# Tuning a nanobody against cold shock-like protein CspB

The target, CspB: MSNKMTGLVKWFNADKGFGFISPVDGSKDVFVHFSAIQNDNYRTLFEGQKVTFSIESGAKGPAAANVIITD

The starting nanobody: QVQLVESGGGLVQAGGSLRLSCAASGFTFSRNVMHWYRQAPGKEREWVAAIVIRRGATHYADSVKGRFTISRDNAKNTVYLQMNSLKPEDTAVYYCNVRILLGIWEQPAYWGQGTQVTVSA

Co-folded model of the target and the binder:
Amino acid sequence: MSNKMTGLVKWFNADKGFGFISPVDGSKDVFVHFSAIQNDNYRTLFEGQKVTFSIESGAKGPAAANVIITD
Amino acid sequence: QVQLVESGGGLVQAGGSLRLSCAASGFTFSRNVMHWYRQAPGKEREWVAAIVIRRGATHYADSVKGRFTISRDNAKNTVYLQMNSLKPEDTAVYYCNVRILLGIWEQPAYWGQGTQVTVSA
């Protein structure tokens, strides 16, 4: 659970299954794919939601992992 | 050119109120998350509040929740911070901030000049 971050969903395109999270610490926006969302019953995000997440390195750069909606 | 200009700071007694403004220009206002940060003397800059402009969703640091309200006026490209029940601990320079997604690899952050808020006991 260490290195969990808090952020706000900046936008999320439900049809394409990806978007960006704006971390509250002021760091760079982080790409998020729907597969990183922990809720199996609801694999989407809405603009403005507050989330916790971690960052993983990938071939296309950093991406959000273990995304949990907290509001 | 992106520009953020804060205003509305001043000296106020504890328990009082102030309203800060952040006038924004040079980018598409509605597509962004805008933040307020503050920095007290000798301390690191801390996050205060954020608003997701298009949806109007707001979030606050625990230290200000219930006392501060962030809002926006899309017609004026302006974000506000209404600060009520002010405490001496709220004394700081307040900055507004936006991070603009120019491309997947280019996301510059912009800061205003800051506005001083001083709360006397």

Residues are numbered sequentially along each chain, not by an antibody scheme. The site on CspB combines strand residues, including L8, K10 and the aromatic F20, with a loop running from V24 to D29 and a patch around acidic E47. Of the nanobody's three binding loops, CDR1 starts out against target K10, CDR2 covers L8, E47 and G48, and CDR3 reaches F20 and D29. Nanobody framework residues Y37 and W47 meet the target at V24.

All structures and binding effects here are computed predictions, not measurements. Each mutant is built on and compared with the template, meaning the best design so far. Substitutions are always in the nanobody.

## 1. L101P/W105F

In CDR3, L101 rests on target F20, and W105 lies against target K60 and G61. The model predicts impaired binding for L101P/W105F, so the starting design remains the template. No reliable pose emerges. Proline may restrict the loop unfavorably, but this mutant cannot separate the two substitutions.

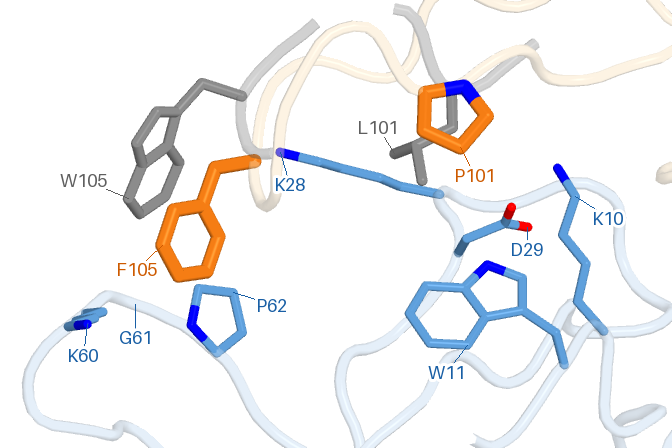
L101P/W105F near target K10, W11, D29, K60 and G61, with old side chains gray, new ones orange and target residues blue. These views use one predicted model apiece and draw its polar contacts as dashes; the discussion ignores those that don't recur across predictions.

## 2. V33I/A57I/A109N

CDR1's V33 touches target K10, CDR2's A57 touches target G48, and CDR3's A109 has no steady partner. For this variant, predicted affinity rises sharply, and it becomes the template.

I33 now reaches target L8 as well as K10, I57 stays on G48, and N109 hydrogen-bonds to the backbone of target G26. Nanobody N32 gains a hydrogen bond to target K10, while Y37 settles against target V24 and G26. Fuller packing and added hydrogen bonds probably help, though no single substitution can claim the gain.

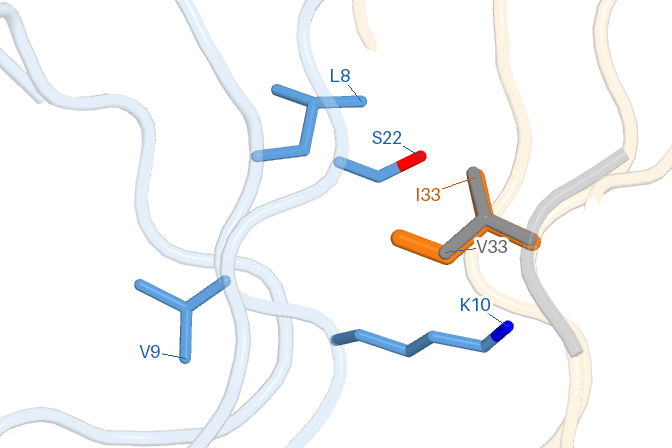
V33I beside target L8, V9, K10 and S22.

## 3. R55D

R55 in CDR2 only grazes target E47. R55D is predicted to be strongly affinity-reducing and is dropped. The mutant has no dependable pose, but charge offers a likely explanation: a negative side chain replaces a positive one next to a glutamate, inviting repulsion.

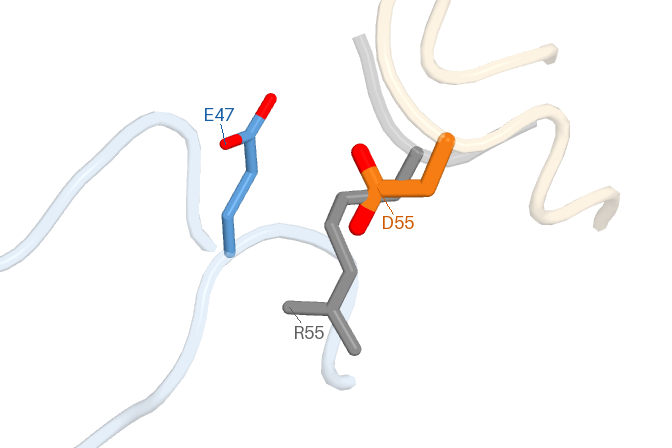
R55D beside target E47.

## 4. I100G/N109H

In CDR3, I100 brushes target K10, and N109 hydrogen-bonds to the backbone of target G26. Modelled binding weakens with I100G/N109H, and the template stands.

The backbone of G100 bonds to target K10, and H109 keeps the G26 bond while adding packing. However, nanobody N32 loses its bond to K10, and Y37 loses its packing on target V24 and its bond to G26. Those indirect losses may outweigh the local gains.

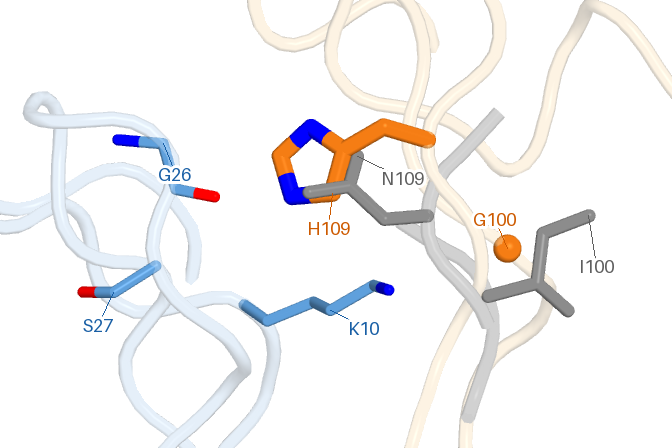
I100G/N109H with target K10, G26 and S27.

## 5. L101W

In the template, CDR3's L101 sits against target W11 and F20. With tryptophan here, predicted affinity falls, so leucine stays. W101 keeps F20 but loses W11. Elsewhere, nanobody R99 loses a hydrogen bond to target S22, and R55 gains one to the backbone of target E47. The large ring system probably fits less well, despite its aromatic neighbors.

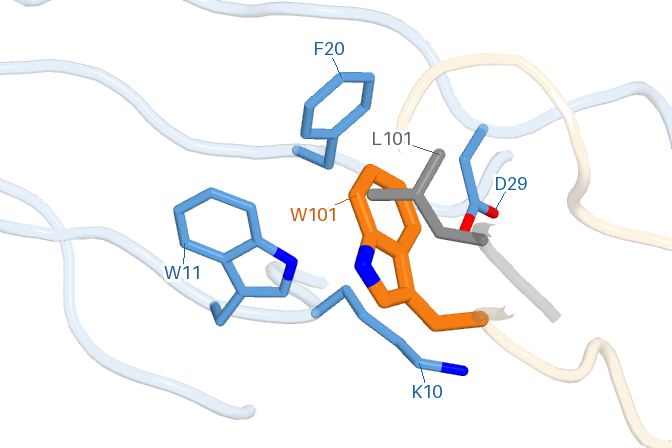
L101W among target K10, W11, F20 and D29.

## 6. H35F/I57P/R99Q

CDR1's H35 lightly touches target L8 and S22, and CDR2's I57 rests on target G48. CDR3's R99 hydrogen-bonds to target K10, S22, P23 and S27, lies against G26 and forms a salt bridge with D29.

The combination is computed to reduce affinity severely and is discarded, with no trustworthy pose. Glutamine lacks arginine's reach and charge, which may matter, but the proline or the bulkier phenylalanine could also be responsible.

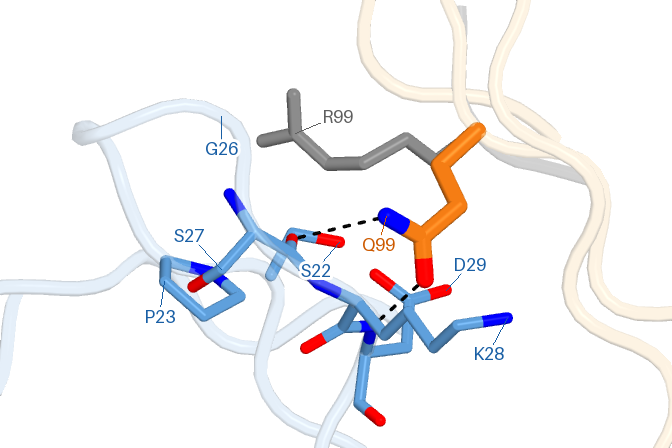
R99Q with target S22, P23 and G26 through D29.

## 7. R31G/L101H

R31 in CDR1 skims target K10, while L101 in CDR3 contacts target W11 and F20. The model predicts improved binding, and both substitutions enter the template.

G31 remains marginal to the interface. H101 nestles against target K10, F20 and D29 and hydrogen-bonds to D29, although nanobody R99 loses its bond to target S22 and Q107 its packing on D29. Histidine plausibly suits this border between aromatic and charged surface, but its effect is not isolated from R31G.

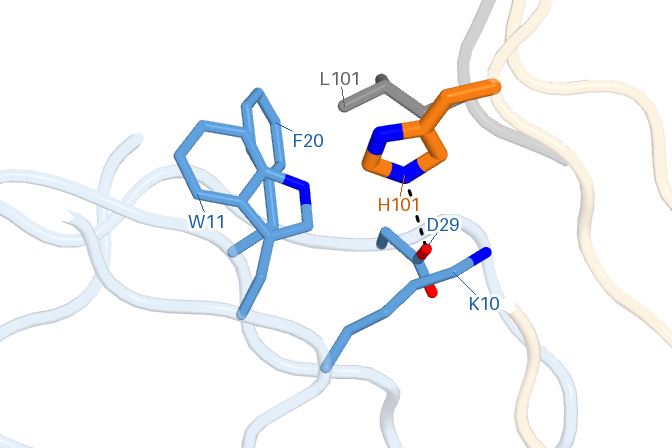
L101H among target K10, W11, F20 and D29.

## 8. I104L

CDR3's I104 has no steady target contact in this template. Predicted affinity stays about level with leucine, which is not adopted. L104 reaches target F20, and nanobody Q107 regains its packing on target D29, but these additions bring no clear benefit.

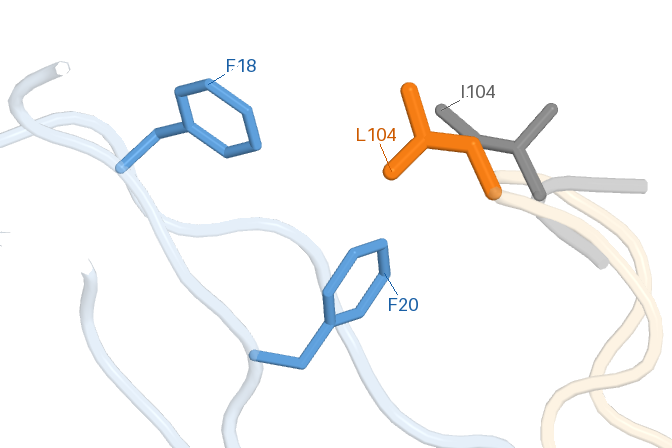
I104L near target F18 and F20.

## 9. P108E

P108, also in CDR3, makes no lasting contact with CspB. P108E is predicted to enhance affinity and is carried forward.

E108 has no steady partner either, yet nanobody R99 now presses on target K28 and D29, and W105 gains target F20. The effect seems indirect: removing proline may let the loop settle more comfortably, though the new charge could also contribute.

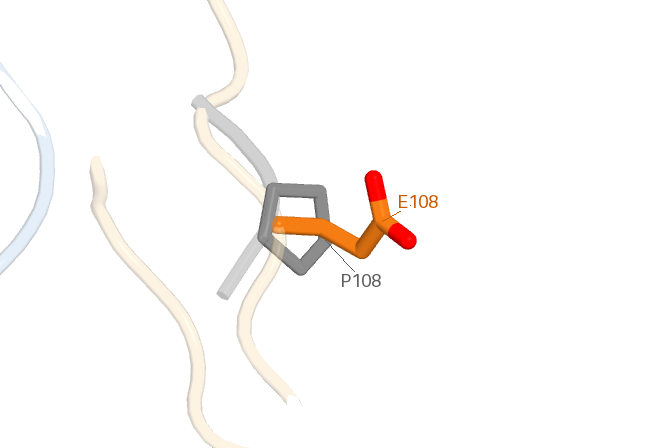
P108E, with no target residue close enough to be drawn.

## 10. W105F

CDR3's W105 now lies against target F20 and F31. Modelled binding is essentially unaltered by W105F, and the template keeps tryptophan. Phenylalanine touches the same residues, so a smaller aromatic ring appears sufficient. This points toward L101P as the problem in mutant 1, although that template was different.

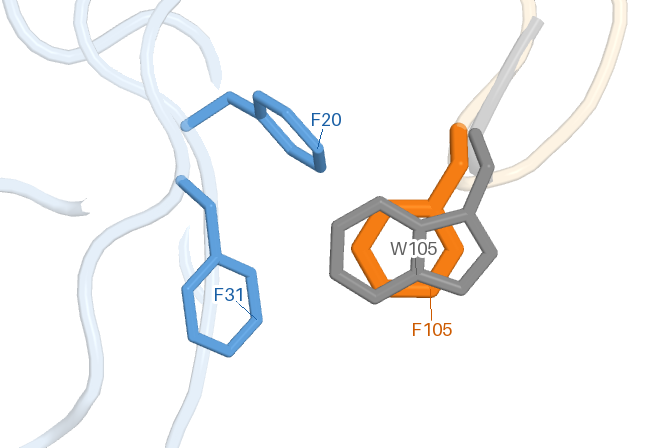
W105F against target F20 and F31.

## 11. N32G/I33Y/N109E

In CDR1, N32 hydrogen-bonds to target K10, and I33 contacts target L8 and K10. CDR3's N109 bonds to the backbone of target G26 and touches K28. Predicted affinity falls steeply for this variant, which is set aside.

Y33 adds backbone hydrogen bonds on the target side, at V9 and G48, and nanobody R99 gains a salt bridge with target D29. But G32 loses K10, E109 only grazes G26, and nanobody W105 and W111 lose target F20 and G26, respectively. Losing the asparagines may be costly, since neither replacement has a side chain that normally donates a hydrogen bond.

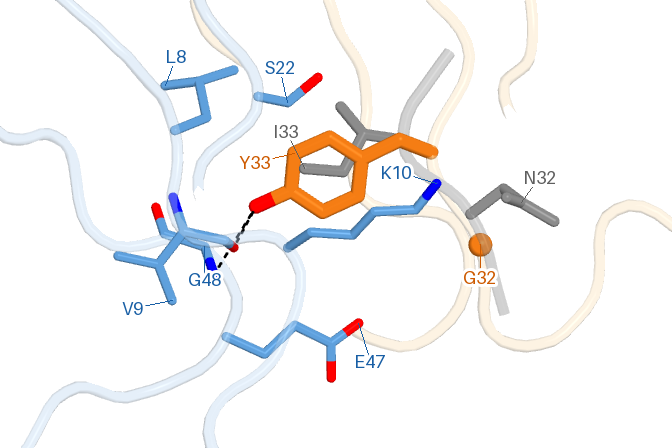
N32G/I33Y with target L8, V9, K10 and G48.

## 12. I33Y/H35M

Within CDR1, I33 rests on target L8 and K10, and H35 just reaches target L8 and S22. The pair is predicted to lower affinity and is not kept.

Y33 again bonds to the backbone of target V9 and G48, and M35 contacts L8, so the contacts do not explain the decline. Both mutants containing I33Y fare poorly, but neither tests it alone.

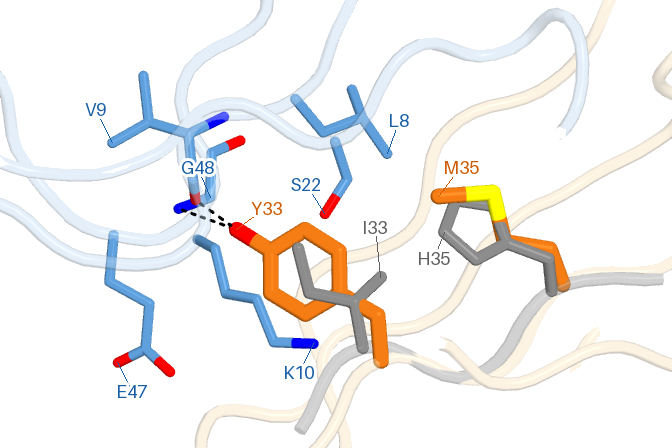
I33Y/H35M with target L8, V9, K10, S22 and G48.

## 13. I104L/W105F

In the current CDR3, I104 touches target F18 and F20, and W105 touches target F20 and F31. The model predicts much the same binding for I104L/W105F, leaving the template unchanged. L104 trades target F20 for W11, while F105 keeps both partners. This aromatic surface seems to accept several hydrophobic shapes.

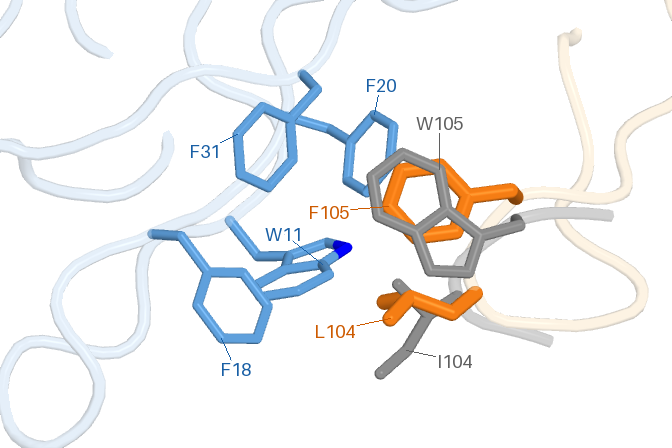
I104L/W105F against target W11, F18, F20 and F31.

## 14. H59S/Q107N

CDR2's H59 leans on target L8 and hydrogen-bonds to the G48 backbone. CDR3's Q107 lies along target K28 and D29, bonding to the D29 backbone. Predicted affinity drops when both are shortened, so the template holds.

S59 keeps target L8 but bonds to K50 instead of G48. N107 retains the D29 contacts and bonds to target K28 through its own backbone, but neither it nor nanobody R99 still packs against K28. The longer originals may simply fit more snugly.

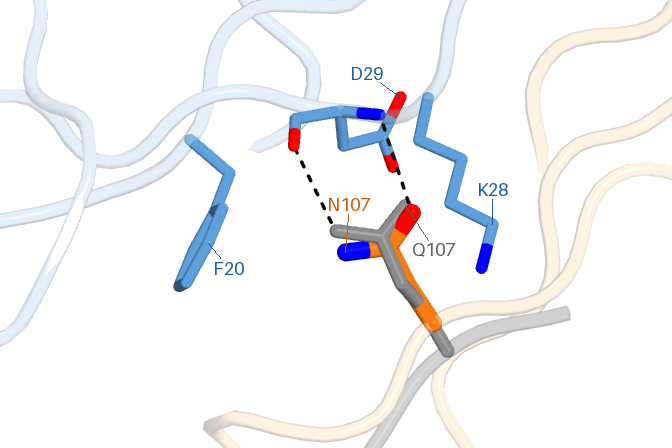
Q107N near target F20, K28 and D29.

## 15. I33W/A50K

CDR1's I33 contacts target L8 and K10, and CDR2's A50 sits at the edge of that same leucine. This mutant is computed to be strongly affinity-reducing and is rejected. It cannot be placed with confidence. Crowding near target L8, or a lysine charge against hydrophobic surface, could be the cause.

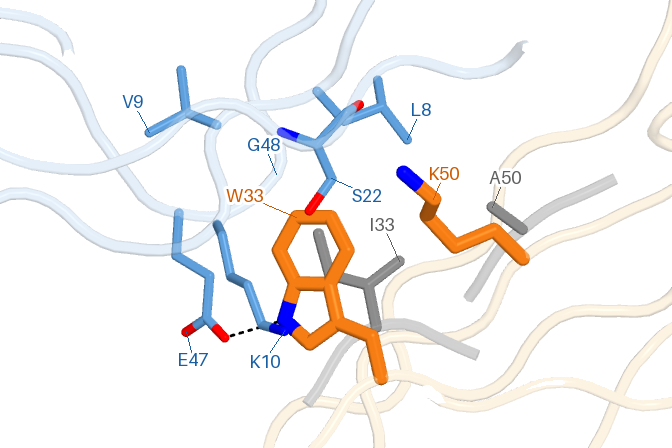
I33W/A50K with target L8, K10, S22 and E47.

## 16. H59V/R99N/Q107D

CDR2's H59 engages target L8 and G48. In CDR3, R99 spans target K10, P23 and G26 through D29, while Q107 meets target K28 and D29. Modelled binding is greatly impaired, and the template is retained.

V59 touches target L8 and K50 without the G48 bond. N99 keeps only its backbone bond to target K10 and its packing on D29. D107 holds on to the loop but brings a negative charge close to target D29, and nanobody R55 loses its salt bridge with target E47. Lost reach and repulsion are both plausible causes.

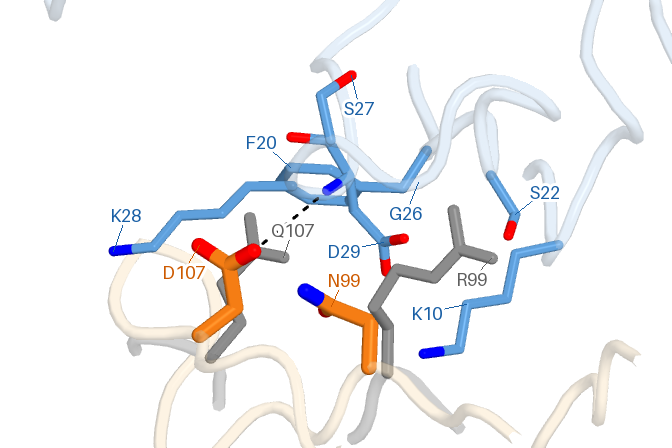
R99N/Q107D with target K10 and G26 through D29.

## 17. T28D

T28 in CDR1 has no stable contact with the target. Predicted affinity barely moves with aspartate, so threonine stays. Nanobody D28 also finds no partner. The salt bridge between nanobody R55 and target E47 disappears at little apparent cost, suggesting that R55D did more than remove an attraction.

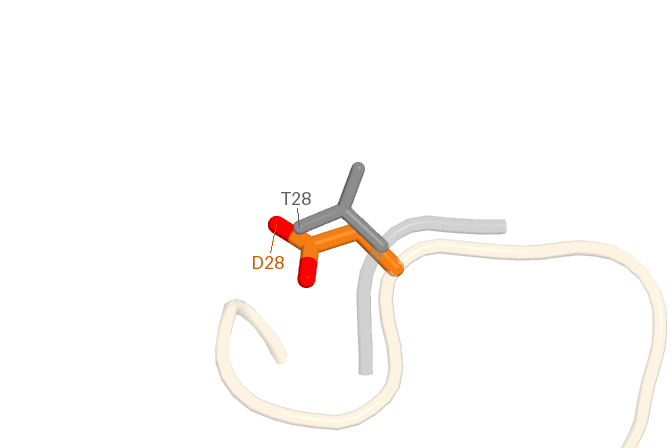
T28D, with no target residue near enough to show.

## 18. I33V/I57A/H101P

CDR1's I33 sits on target L8 and K10, and CDR2's I57 brushes target E47 and G48. CDR3's H101 touches target F20 and bonds to D29. Restoring the starting residues at 33 and 57 while placing proline at 101 is predicted to cut affinity sharply, and the mutant is dropped.

V33 exchanges target L8 for S22, A57 touches G48, and P101 loses F20 and D29, merely skimming K10. Thinner packing and a constrained CDR3 may both contribute.

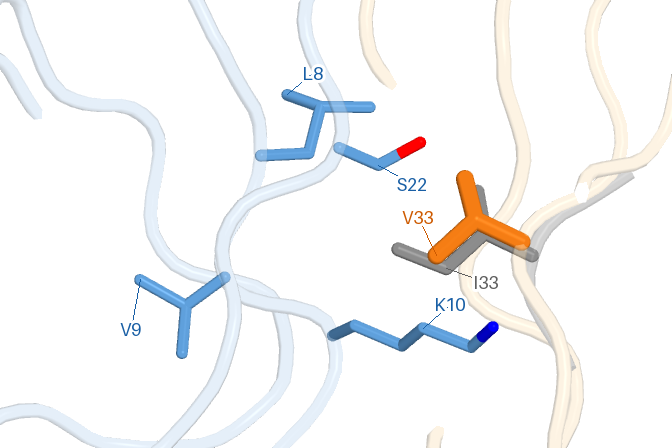
I33V beside target L8, V9, K10 and S22.

## What CspB wants from a binder

The best design is mutant 9, which carries R31G/V33I/A57I/L101H/P108E/A109N. Its interface is modelled with confidence, and it is predicted to bind far better than the start.

The final sequence: QVQLVESGGGLVQAGGSLRLSCAASGFTFSGNIMHWYRQAPGKEREWVAAIVIRRGITHYADSVKGRFTISRDNAKNTVYLQMNSLKPEDTAVYYCNVRIHLGIWEQENYWGQGTQVTVSA

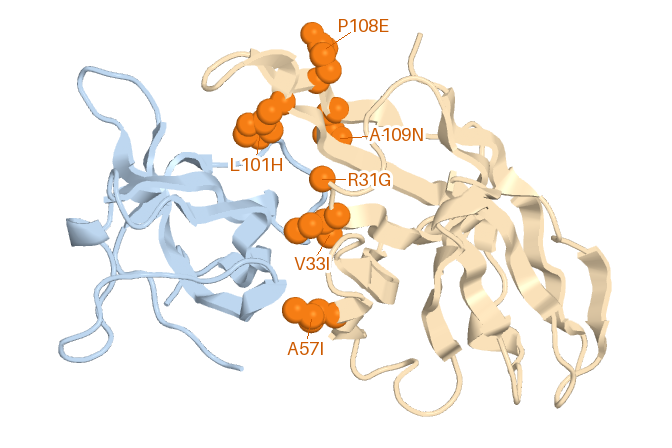
The final complex, with CspB pale blue, the nanobody pale orange and side chains that differ from the start as orange spheres.

The predictions favor a polar grip on the target's V24 to D29 loop. Nanobody Y37, Q107 and N109 hydrogen-bond to its backbone, and the long R99 stretches along it. Histidine at 101 links target D29 to F20. The target's aromatic patch takes hydrophobic partners with some latitude: isoleucine or leucine at nanobody position 104, and tryptophan or phenylalanine at 105. Glutamate is favored over proline at 108, even without steady contact.

Near target L8 and K10, the favored arrangement has asparagine at nanobody position 32, isoleucine at 33 and histidine at 59, while arginines at 54 and 55 complement target E47.

The clearest things to avoid in the nanobody are aspartate at 55 and tryptophan at 101, each tested alone. Evidence from combined substitutions also argues, less firmly, against proline at 101, large aromatics at 33, shorter side chains at 99 and acids at 107 or 109. Extra contacts alone do not guarantee better predicted binding, so judge each substitution by what happens across the whole interface.